# Nanobody mutations against a PaaI family thioesterase

Target, a PaaI family thioesterase from Paracoccaceae: MTLATPPVTPPAPTPDMRGFGDYVGTRTIAIRPNWGLVELDLDAWHLNGIPTVHGGVLLTLLDHACGAALTHGSDKALGRAAVTLSLNASFVRGVTGGKIFGIGTCVKRGRSIAFCDAQVEDETGRLIAKASGSFKMMK

Starting nanobody, numbered sequentially along the chain: QVQLVESGGGLVQPGRSLRLSCAASGYTFDLNRVAWYRQAPGKQRELVASIYGDDYTKYADSVKGRFTISRDNGKNTVYLQMNSLKPEDTAVYYCNVRSNDYWGQGTQVTVSS

Predicted complex (target, then binder):
Amino acid sequence: MTLATPPVTPPAPTPDMRGFGDYVGTRTIAIRPNWGLVELDLDAWHLNGIPTVHGGVLLTLLDHACGAALTHGSDKALGRAAVTLSLNASFVRGVTGGKIFGIGTCVKRGRSIAFCDAQVEDETGRLIAKASGSFKMMK
Amino acid sequence: QVQLVESGGGLVQPGRSLRLSCAASGYTFDLNRVAWYRQAPGKQRELVASIYGDDYTKYADSVKGRFTISRDNGKNTVYLQMNSLKPEDTAVYYCNVRSNDYWGQGTQVTVSS
């Protein structure tokens, strides 16, 4: 049995799981004011049929990085501080393995809406993907 | 206009230390990725060390435990402390920001007995 295919019946998220991000395997490495660093160890199940990393996986990492950038100084845990309103991404370079990093920056934090940029890099600093988005700040 | 200037290279005997500096103008390092690469004659440029934020660092296996990357936010400068130098460390060392976008001119490190 390989890890290239998900289980026939994936485990249901528990109430305390972060949910989809934990299923994908994205991990917060560091959070600073208006900045976040997230990583993902690529495995075969992250790839599309080409193969290269699936665009949905890159979007998950970009979204997580934005969320990390919004979390510092919040009373709320990561994943509960904001919800995504928009995320516009460009996928610049393929990658098939190794570790990739999402780097998020909050460029504007309003009372209700925040705006973030994010990018994904490989271990050598080559750009894999980039995005900008808007986020509703949760009370 | 972004300019990166490396300094601190030189000729040293094996087992000695050097500290390289990378100073920026037109660019603030802040929490952004900065990396040191090296290129020996006839070889491809290779990643030596990188830093994200203020303390998340990565190193090539060949330099782990001997080299340390750091940044000084007050001086807008990134450093590479190179201890226990070996002849294999002989190369031109470059600092780099933003993937392949901005490179310094390089500083020569020569380790010879």

Every structure and binding effect here comes from computation rather than experiment.

## Step 1: Ser99Thr

Q: Is the Ser99Thr variant, changed in CDR3, a stronger binder than the starting design?

A: No, it is predicted to be weaker. Ser99 hydrogen-bonds to the backbone of target Gly125 and Leu127 and rests against Arg126. Threonine keeps the hydroxyl and adds a methyl, but the variant cannot be placed reliably, so the cause is unclear. The starting design remains the working design.

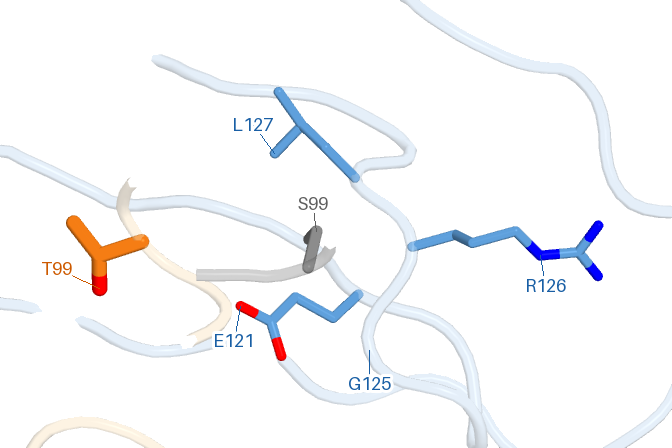
Ser99Thr, overlaid on the earlier pose near target Gly125, Arg126 and Leu127, with the old side chain gray, the new one orange and the target blue. In every panel, a dashed line is a polar contact in that particular model; the discussion ignores those that don't recur across predictions.

## Step 2: Gly53Ile + Ser99Asp

Q: Is Gly53Ile + Ser99Asp likely to make the binder stickier?

A: No, it is predicted to be less sticky. Gly53 in CDR2 only grazes target Trp35, while Ser99 bonds to target backbone. The pair adds bulk at one site and negative charge at the other. No dependable pose emerges, and we drop both without knowing which is responsible.

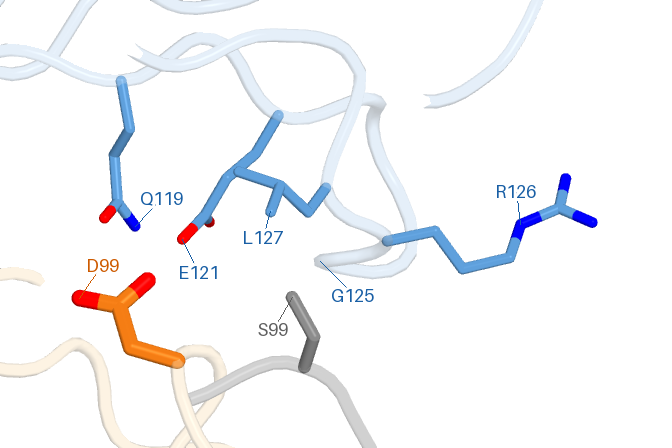
Ser99Asp, overlaid on the earlier pose near target Glu121, Gly125 and Leu127.

## Step 3: Leu31Val + Asn100Pro

Q: Does Leu31Val + Asn100Pro reduce affinity for the target?

A: Yes, predicted affinity falls. Leu31 in CDR1 lies against target Trp35, and Asn100 in CDR3 brushes target Arg126. Valine has less reach and proline constrains the backbone. Either could matter, but the variant's placement is uncertain. Neither is kept.

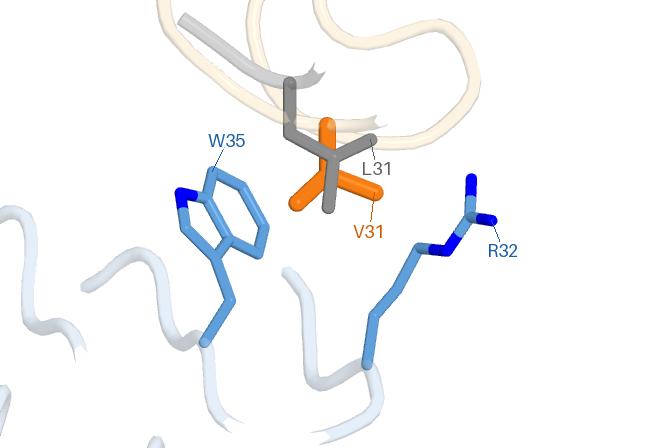
Leu31Val beside target Arg32 and Trp35.

## Step 4: Lys58Arg

Q: Should Lys58Arg go into an affinity-maturation round?

A: Yes, it is predicted to boost binding. Lys58 in CDR2 makes only glancing contact with target Lys99 and Phe101. Arginine packs against Phe101 and forms a salt bridge with target Glu123. Its flat, charged tip probably suits a spot offering both a ring and an acid. Arg58 joins the working design.

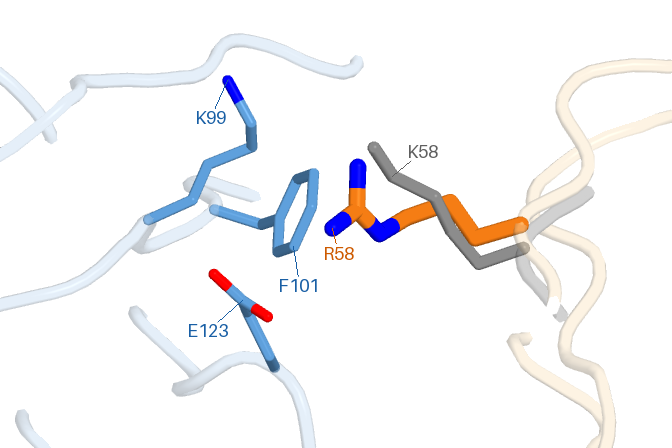
Lys58Arg among target Lys99, Phe101 and Glu123.

## Step 5: Arg33Lys + Ser99Ile

Q: Is the Arg33Lys + Ser99Ile variant a stronger binder?

A: No, it is predicted to be much weaker. Arg33 in CDR1 forms a salt bridge with target Glu121, bonds to the Thr124 backbone and leans on Gly125. Ser99 now only skims the target. Lysine keeps the charge with fewer hydrogen-bond donors, and isoleucine adds nonpolar bulk. With no trustworthy pose to help separate their effects, we discard both.

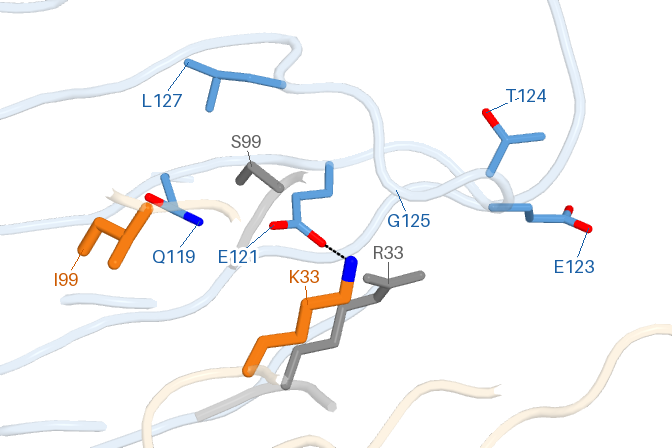
Arg33Lys + Ser99Ile near target Glu121, Thr124, Gly125 and Leu127.

## Step 6: Tyr56His

Q: Is Tyr56His likely to make the binder stickier?

A: No, the model expects it to be far less sticky. Tyr56 in CDR2 covers target Ile29, Leu37 and Phe101, a hydrophobic patch on the strands. The variant has no reliable placement, but histidine's smaller, more polar ring plausibly covers this patch less well. Tyr56 stays.

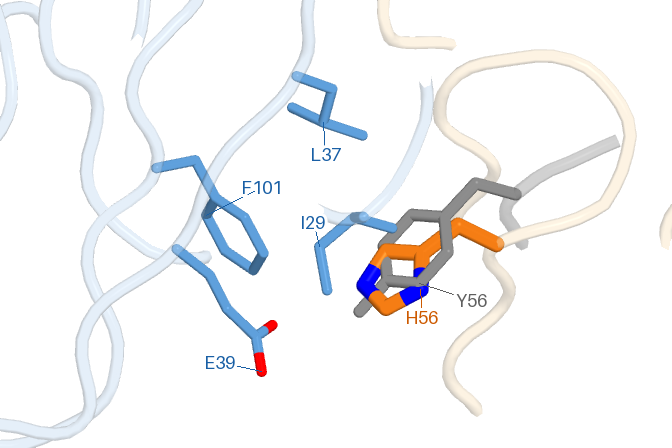
Tyr56His beside target Ile29, Leu37 and Phe101.

## Step 7: Val34Met + Arg58Lys

Q: Does Val34Met + Arg58Lys reduce affinity?

A: Yes, computed affinity drops. Val34 in CDR1 has no lasting target contact, whereas Arg58 engages target Phe101 and Glu123. The pose becomes uncertain. Undoing step 4 could account for the loss, although methionine may contribute. We keep Val34 and Arg58.

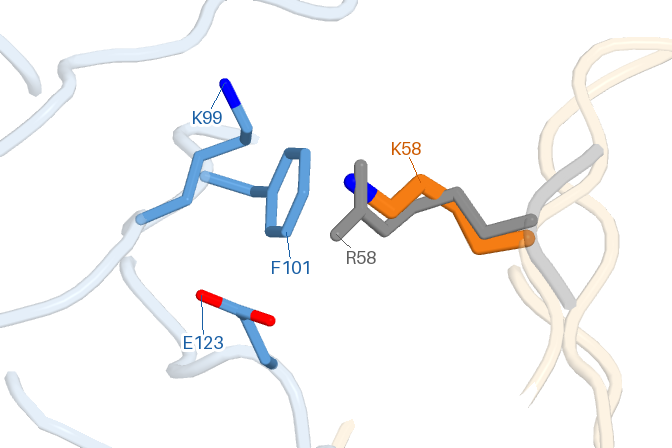
Arg58Lys near target Lys99, Phe101 and Glu123.

## Step 8: Ser99Gln

Q: Does Ser99Gln belong in a maturation round?

A: No, it is predicted to undermine binding severely. Ser99 lightly brushes target Gln119, Glu121, Gly125 and Leu127. A longer polar side chain might fit poorly among them, but the modelled complex is too uncertain to show why. The working design is unchanged.

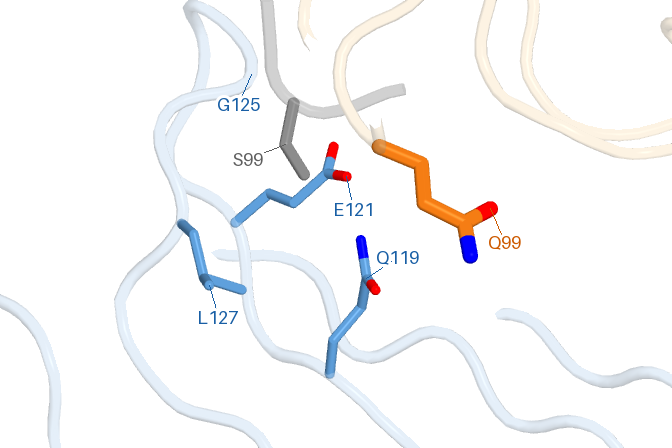
Ser99Gln, overlaid on the earlier pose near target Gln119, Glu121, Gly125 and Leu127.

## Step 9: Arg33Tyr + Tyr52Phe

Q: Is the Arg33Tyr + Tyr52Phe variant a stronger binder?

A: No, it is predicted to bind more weakly. Target Glu121 receives a salt bridge from Arg33 and a hydrogen bond from Tyr52, a CDR2 residue that also packs against target Leu37 and Ile103. The pair removes both the charge and the hydroxyl serving that acid. This may explain the loss, though no dependable pose confirms it. Both are dropped.

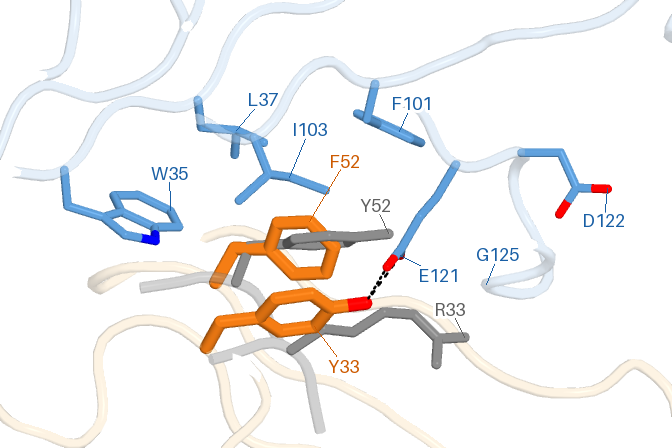
Arg33Tyr + Tyr52Phe near target Leu37, Ile103 and Glu121.

## Step 10: Arg58Phe + Asn100Thr

Q: Is Arg58Phe + Asn100Thr likely to make the binder stickier?

A: No, it is expected to be less sticky. Phenylalanine could in principle stack on target Phe101, but it cannot replace Arg58's salt bridge to target Glu123. Asn100 has no persistent contact to lose. Still, the pose is unresolved and neither mutation is isolated. We keep neither.

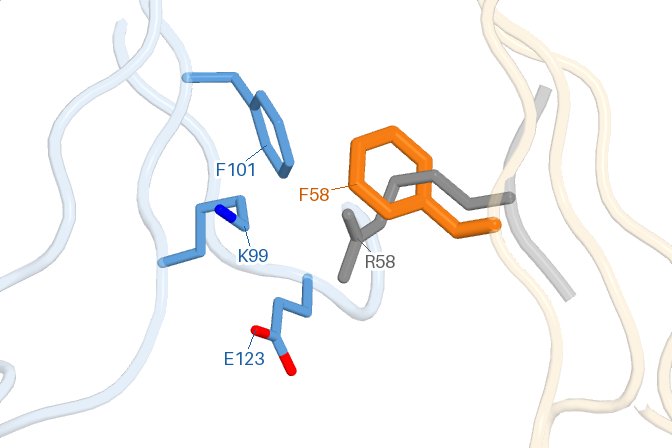
Arg58Phe near target Lys99, Phe101 and Glu123.

## Step 11: Asn32Asp

Q: Does Asn32Asp reduce affinity?

A: No, it raises predicted affinity greatly. Neither Asn32 nor Asp32, in CDR1, holds a steady target contact, but other residues shift. Leu31 gains a backbone hydrogen bond with target Trp35. Arg33 now packs against target Ile103 rather than Gly125, and its hydrogen bond moves from the backbone of target Thr124 to that of Gly125. Framework Tyr37 loses its own bond to Thr124.

The effect is presumably indirect, perhaps through loop shape, and these exchanges do not explain its size. Asp32 enters the working design.

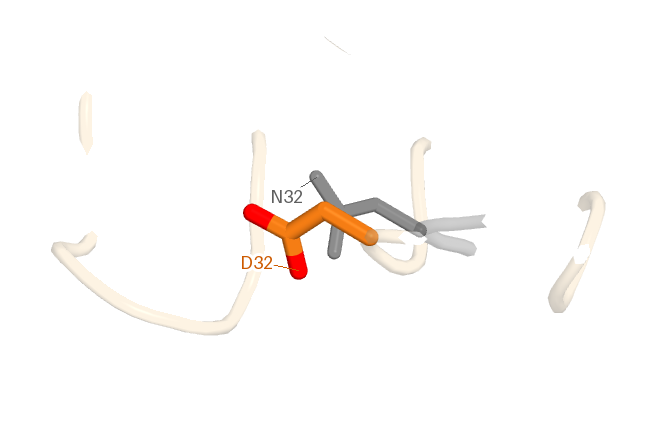
Asn32Asp, with no target residue close enough to be drawn.

## Step 12: Gly53Ile

Q: Should Gly53Ile, on its own, go into a maturation round?

A: No, it is predicted to damage binding badly. Gly53 just grazes target Trp35, and the variant has no credible pose. Glycine may allow a backbone shape or close approach that isoleucine cannot, which would also fit step 2. Gly53 stays.

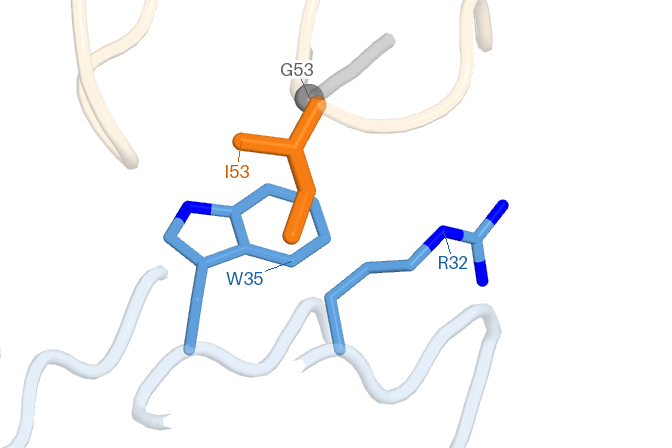
Gly53Ile, overlaid on the earlier pose near target Arg32 and Trp35.

## Step 13: Ser99Val + Asn100Glu

Q: Is the Ser99Val + Asn100Glu variant a stronger binder?

A: Yes, it is predicted to be stronger. Previously, Ser99 only brushed target Gln119 and Asn100 held no steady contact. Val99 packs against target Gln119, Glu121 and Leu127 and makes a backbone hydrogen bond with Gln119. Glu100 forms a salt bridge with target Arg93, packs against Leu127 and bonds to its backbone. The binder's Asp101 also gains a hydrogen bond to Gln119.

In exchange, Arg33 loses its contacts with target Ile103 and the Gly125 backbone, and Arg58 loses its salt bridge. A better-anchored CDR3 apparently outweighs this. Both mutations join the working design, and the credit belongs to the pair, especially as the similar threonine and isoleucine at position 99 brought no gain in earlier backgrounds.

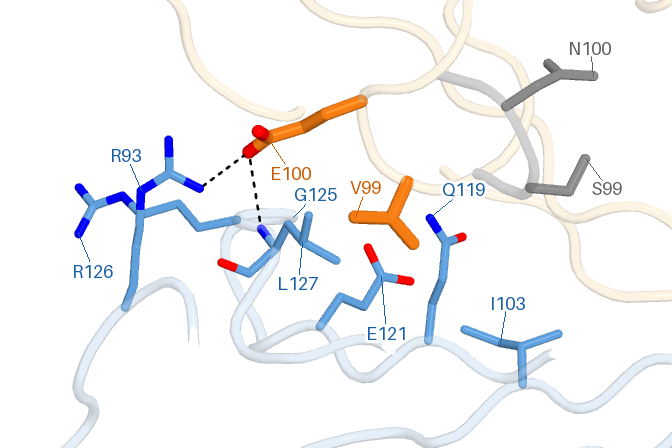
Ser99Val + Asn100Glu near target Arg93, Gln119, Glu121 and Leu127, with the old binder overlaid on the new pose.

## Step 14: Val99Phe

Q: Is Val99Phe likely to make the binder stickier?

A: No, it is predicted to be much less sticky. Phe99 still packs against target Gln119, Glu121 and Leu127, but the backbone hydrogen bond disappears. Neighboring Glu100 loses its hold on target Arg93 and Leu127, while framework Leu47 gains contact with target Gly125. The large ring seems to displace CDR3, so Val99 stays.

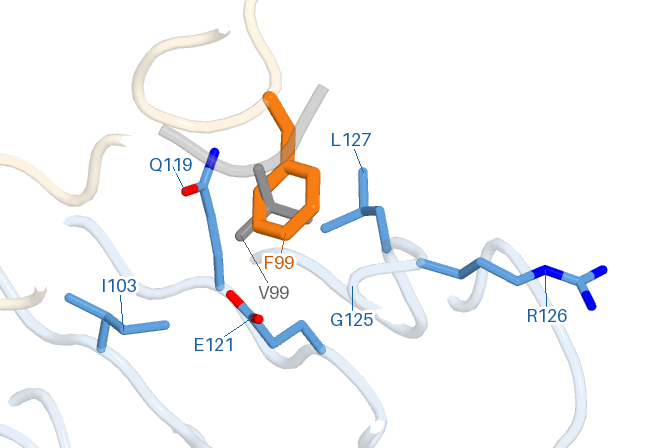
Val99Phe among target Gln119, Glu121 and Leu127.

## Step 15: Tyr56Gln

Q: Does Tyr56Gln reduce affinity?

A: Yes, predicted affinity falls sharply. Tyr56 now lies against target Ile29, Ala30 and Leu37 and hydrogen-bonds to the Ile29 backbone. Glutamine can form hydrogen bonds but offers no broad nonpolar face. Its placement is uncertain, though the result agrees with step 6 in suggesting that this patch prefers a large ring. We keep Tyr56.

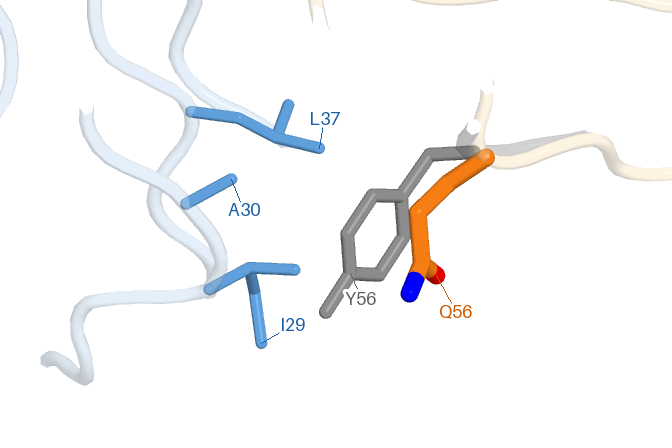
Tyr56Gln, overlaid on the earlier pose near target Ile29, Ala30 and Leu37.

## Step 16: Asp101Asn

Q: Does Asp101Asn merit a place in a maturation round?

A: No, it is expected to weaken binding greatly. Asp101 in CDR3 hydrogen-bonds to target Gln119, whereas asparagine holds no steady contact. Arg58 also lets go of target Glu123, and Val99 of target Glu121. A carboxylate accepts hydrogen bonds more strongly than an amide and may help position the whole binder. Asp101 stays.

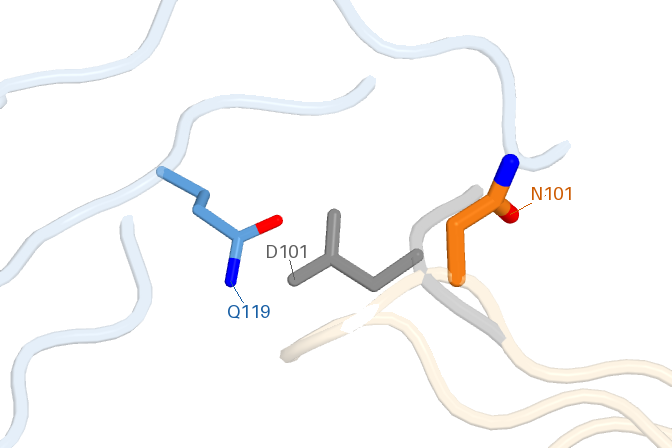
Asp101Asn beside target Gln119.

## Step 17: Tyr52Glu

Q: Is the Tyr52Glu variant a stronger binder?

A: No, it is predicted to be far weaker. Tyr52 nestles against target Trp35, Leu37, Ile103 and Glu121 and hydrogen-bonds to Glu121. Glutamate would put negative charge beside that acid and against nonpolar surface. This is a likely cause, although the variant cannot be positioned with confidence. Tyr52 is retained.

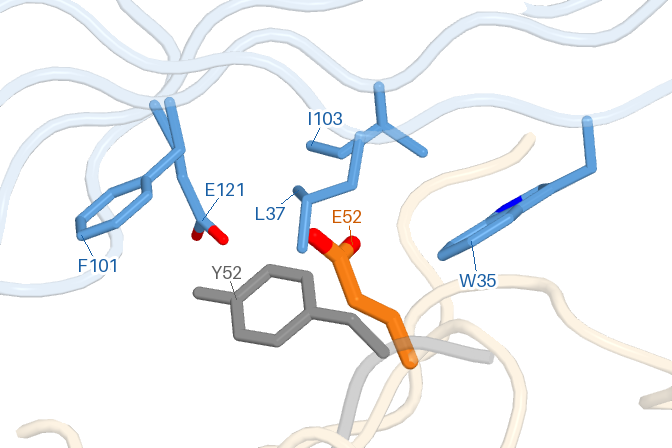
Tyr52Glu, overlaid on the earlier pose near target Trp35, Leu37, Ile103 and Glu121.

## Step 18: Asp54Asn + Tyr56Lys

Q: Is Asp54Asn + Tyr56Lys likely to make the binder stickier?

A: No, it is predicted to be far less sticky. Asparagine removes the charge behind Asp54's salt bridge from CDR2 to target Arg32, and lysine replaces the ring covering target Ile29, Ala30 and Leu37. No reliable pose results. Given steps 6 and 15, losing Tyr56 might suffice, leaving the role of Asp54 unsettled. Both are dropped.

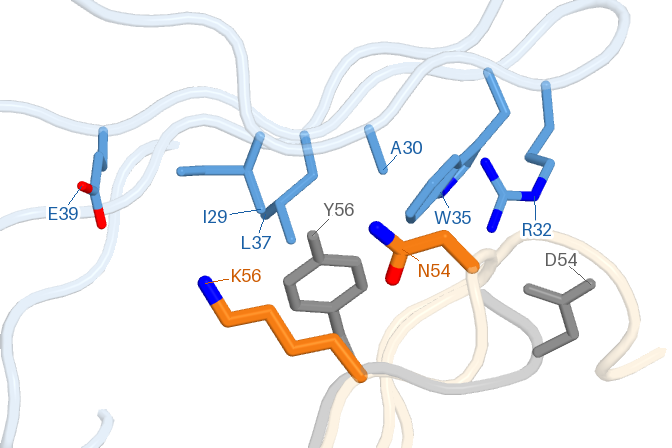
Asp54Asn + Tyr56Lys, overlaid on the earlier pose near target Ile29, Ala30, Arg32 and Leu37.

## What this target wants from a binder

The best design carries Asn32Asp + Lys58Arg + Ser99Val + Asn100Glu. It has a confidently modelled interface and is predicted to bind far better than the starting nanobody.

Final sequence: QVQLVESGGGLVQPGRSLRLSCAASGYTFDLDRVAWYRQAPGKQRELVASIYGDDYTRYADSVKGRFTISRDNGKNTVYLQMNSLKPEDTAVYYCNVRVEDYWGQGTQVTVSS

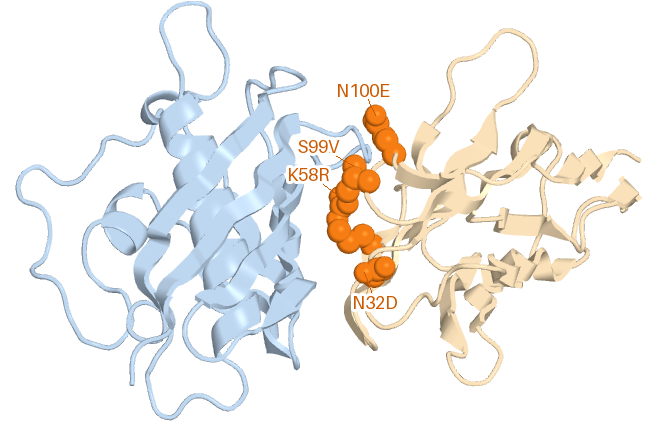
The final complex, with the target pale blue, the binder pale orange and the side chains that differ from the start as orange spheres.

On the target's strands, the predictions favor large aromatic side chains that can also hydrogen-bond: Tyr52 over target Trp35, Leu37 and Ile103, and Tyr56 over target Ile29, Ala30 and Leu37. Position 58 does best with arginine, which ends up against target Phe101 and Glu123, bonding to the latter's backbone.

Around this core, the models pair opposite charges: binder Arg33 with target Glu121, binder Asp54 and Asp55 with target Arg32, and binder Glu100 with target Arg93. None of these is tested alone. In CDR3, the predictions favor compact Val99 together with Glu100, and a carboxylate at 101 for target Gln119. They also favor Asp32 and Gly53, which make little or no direct contact.

The predictions argue against smaller polar or charged replacements for Tyr52 and Tyr56, isoleucine at 53, phenylalanine or glutamine at 99, and neutralizing Asp101.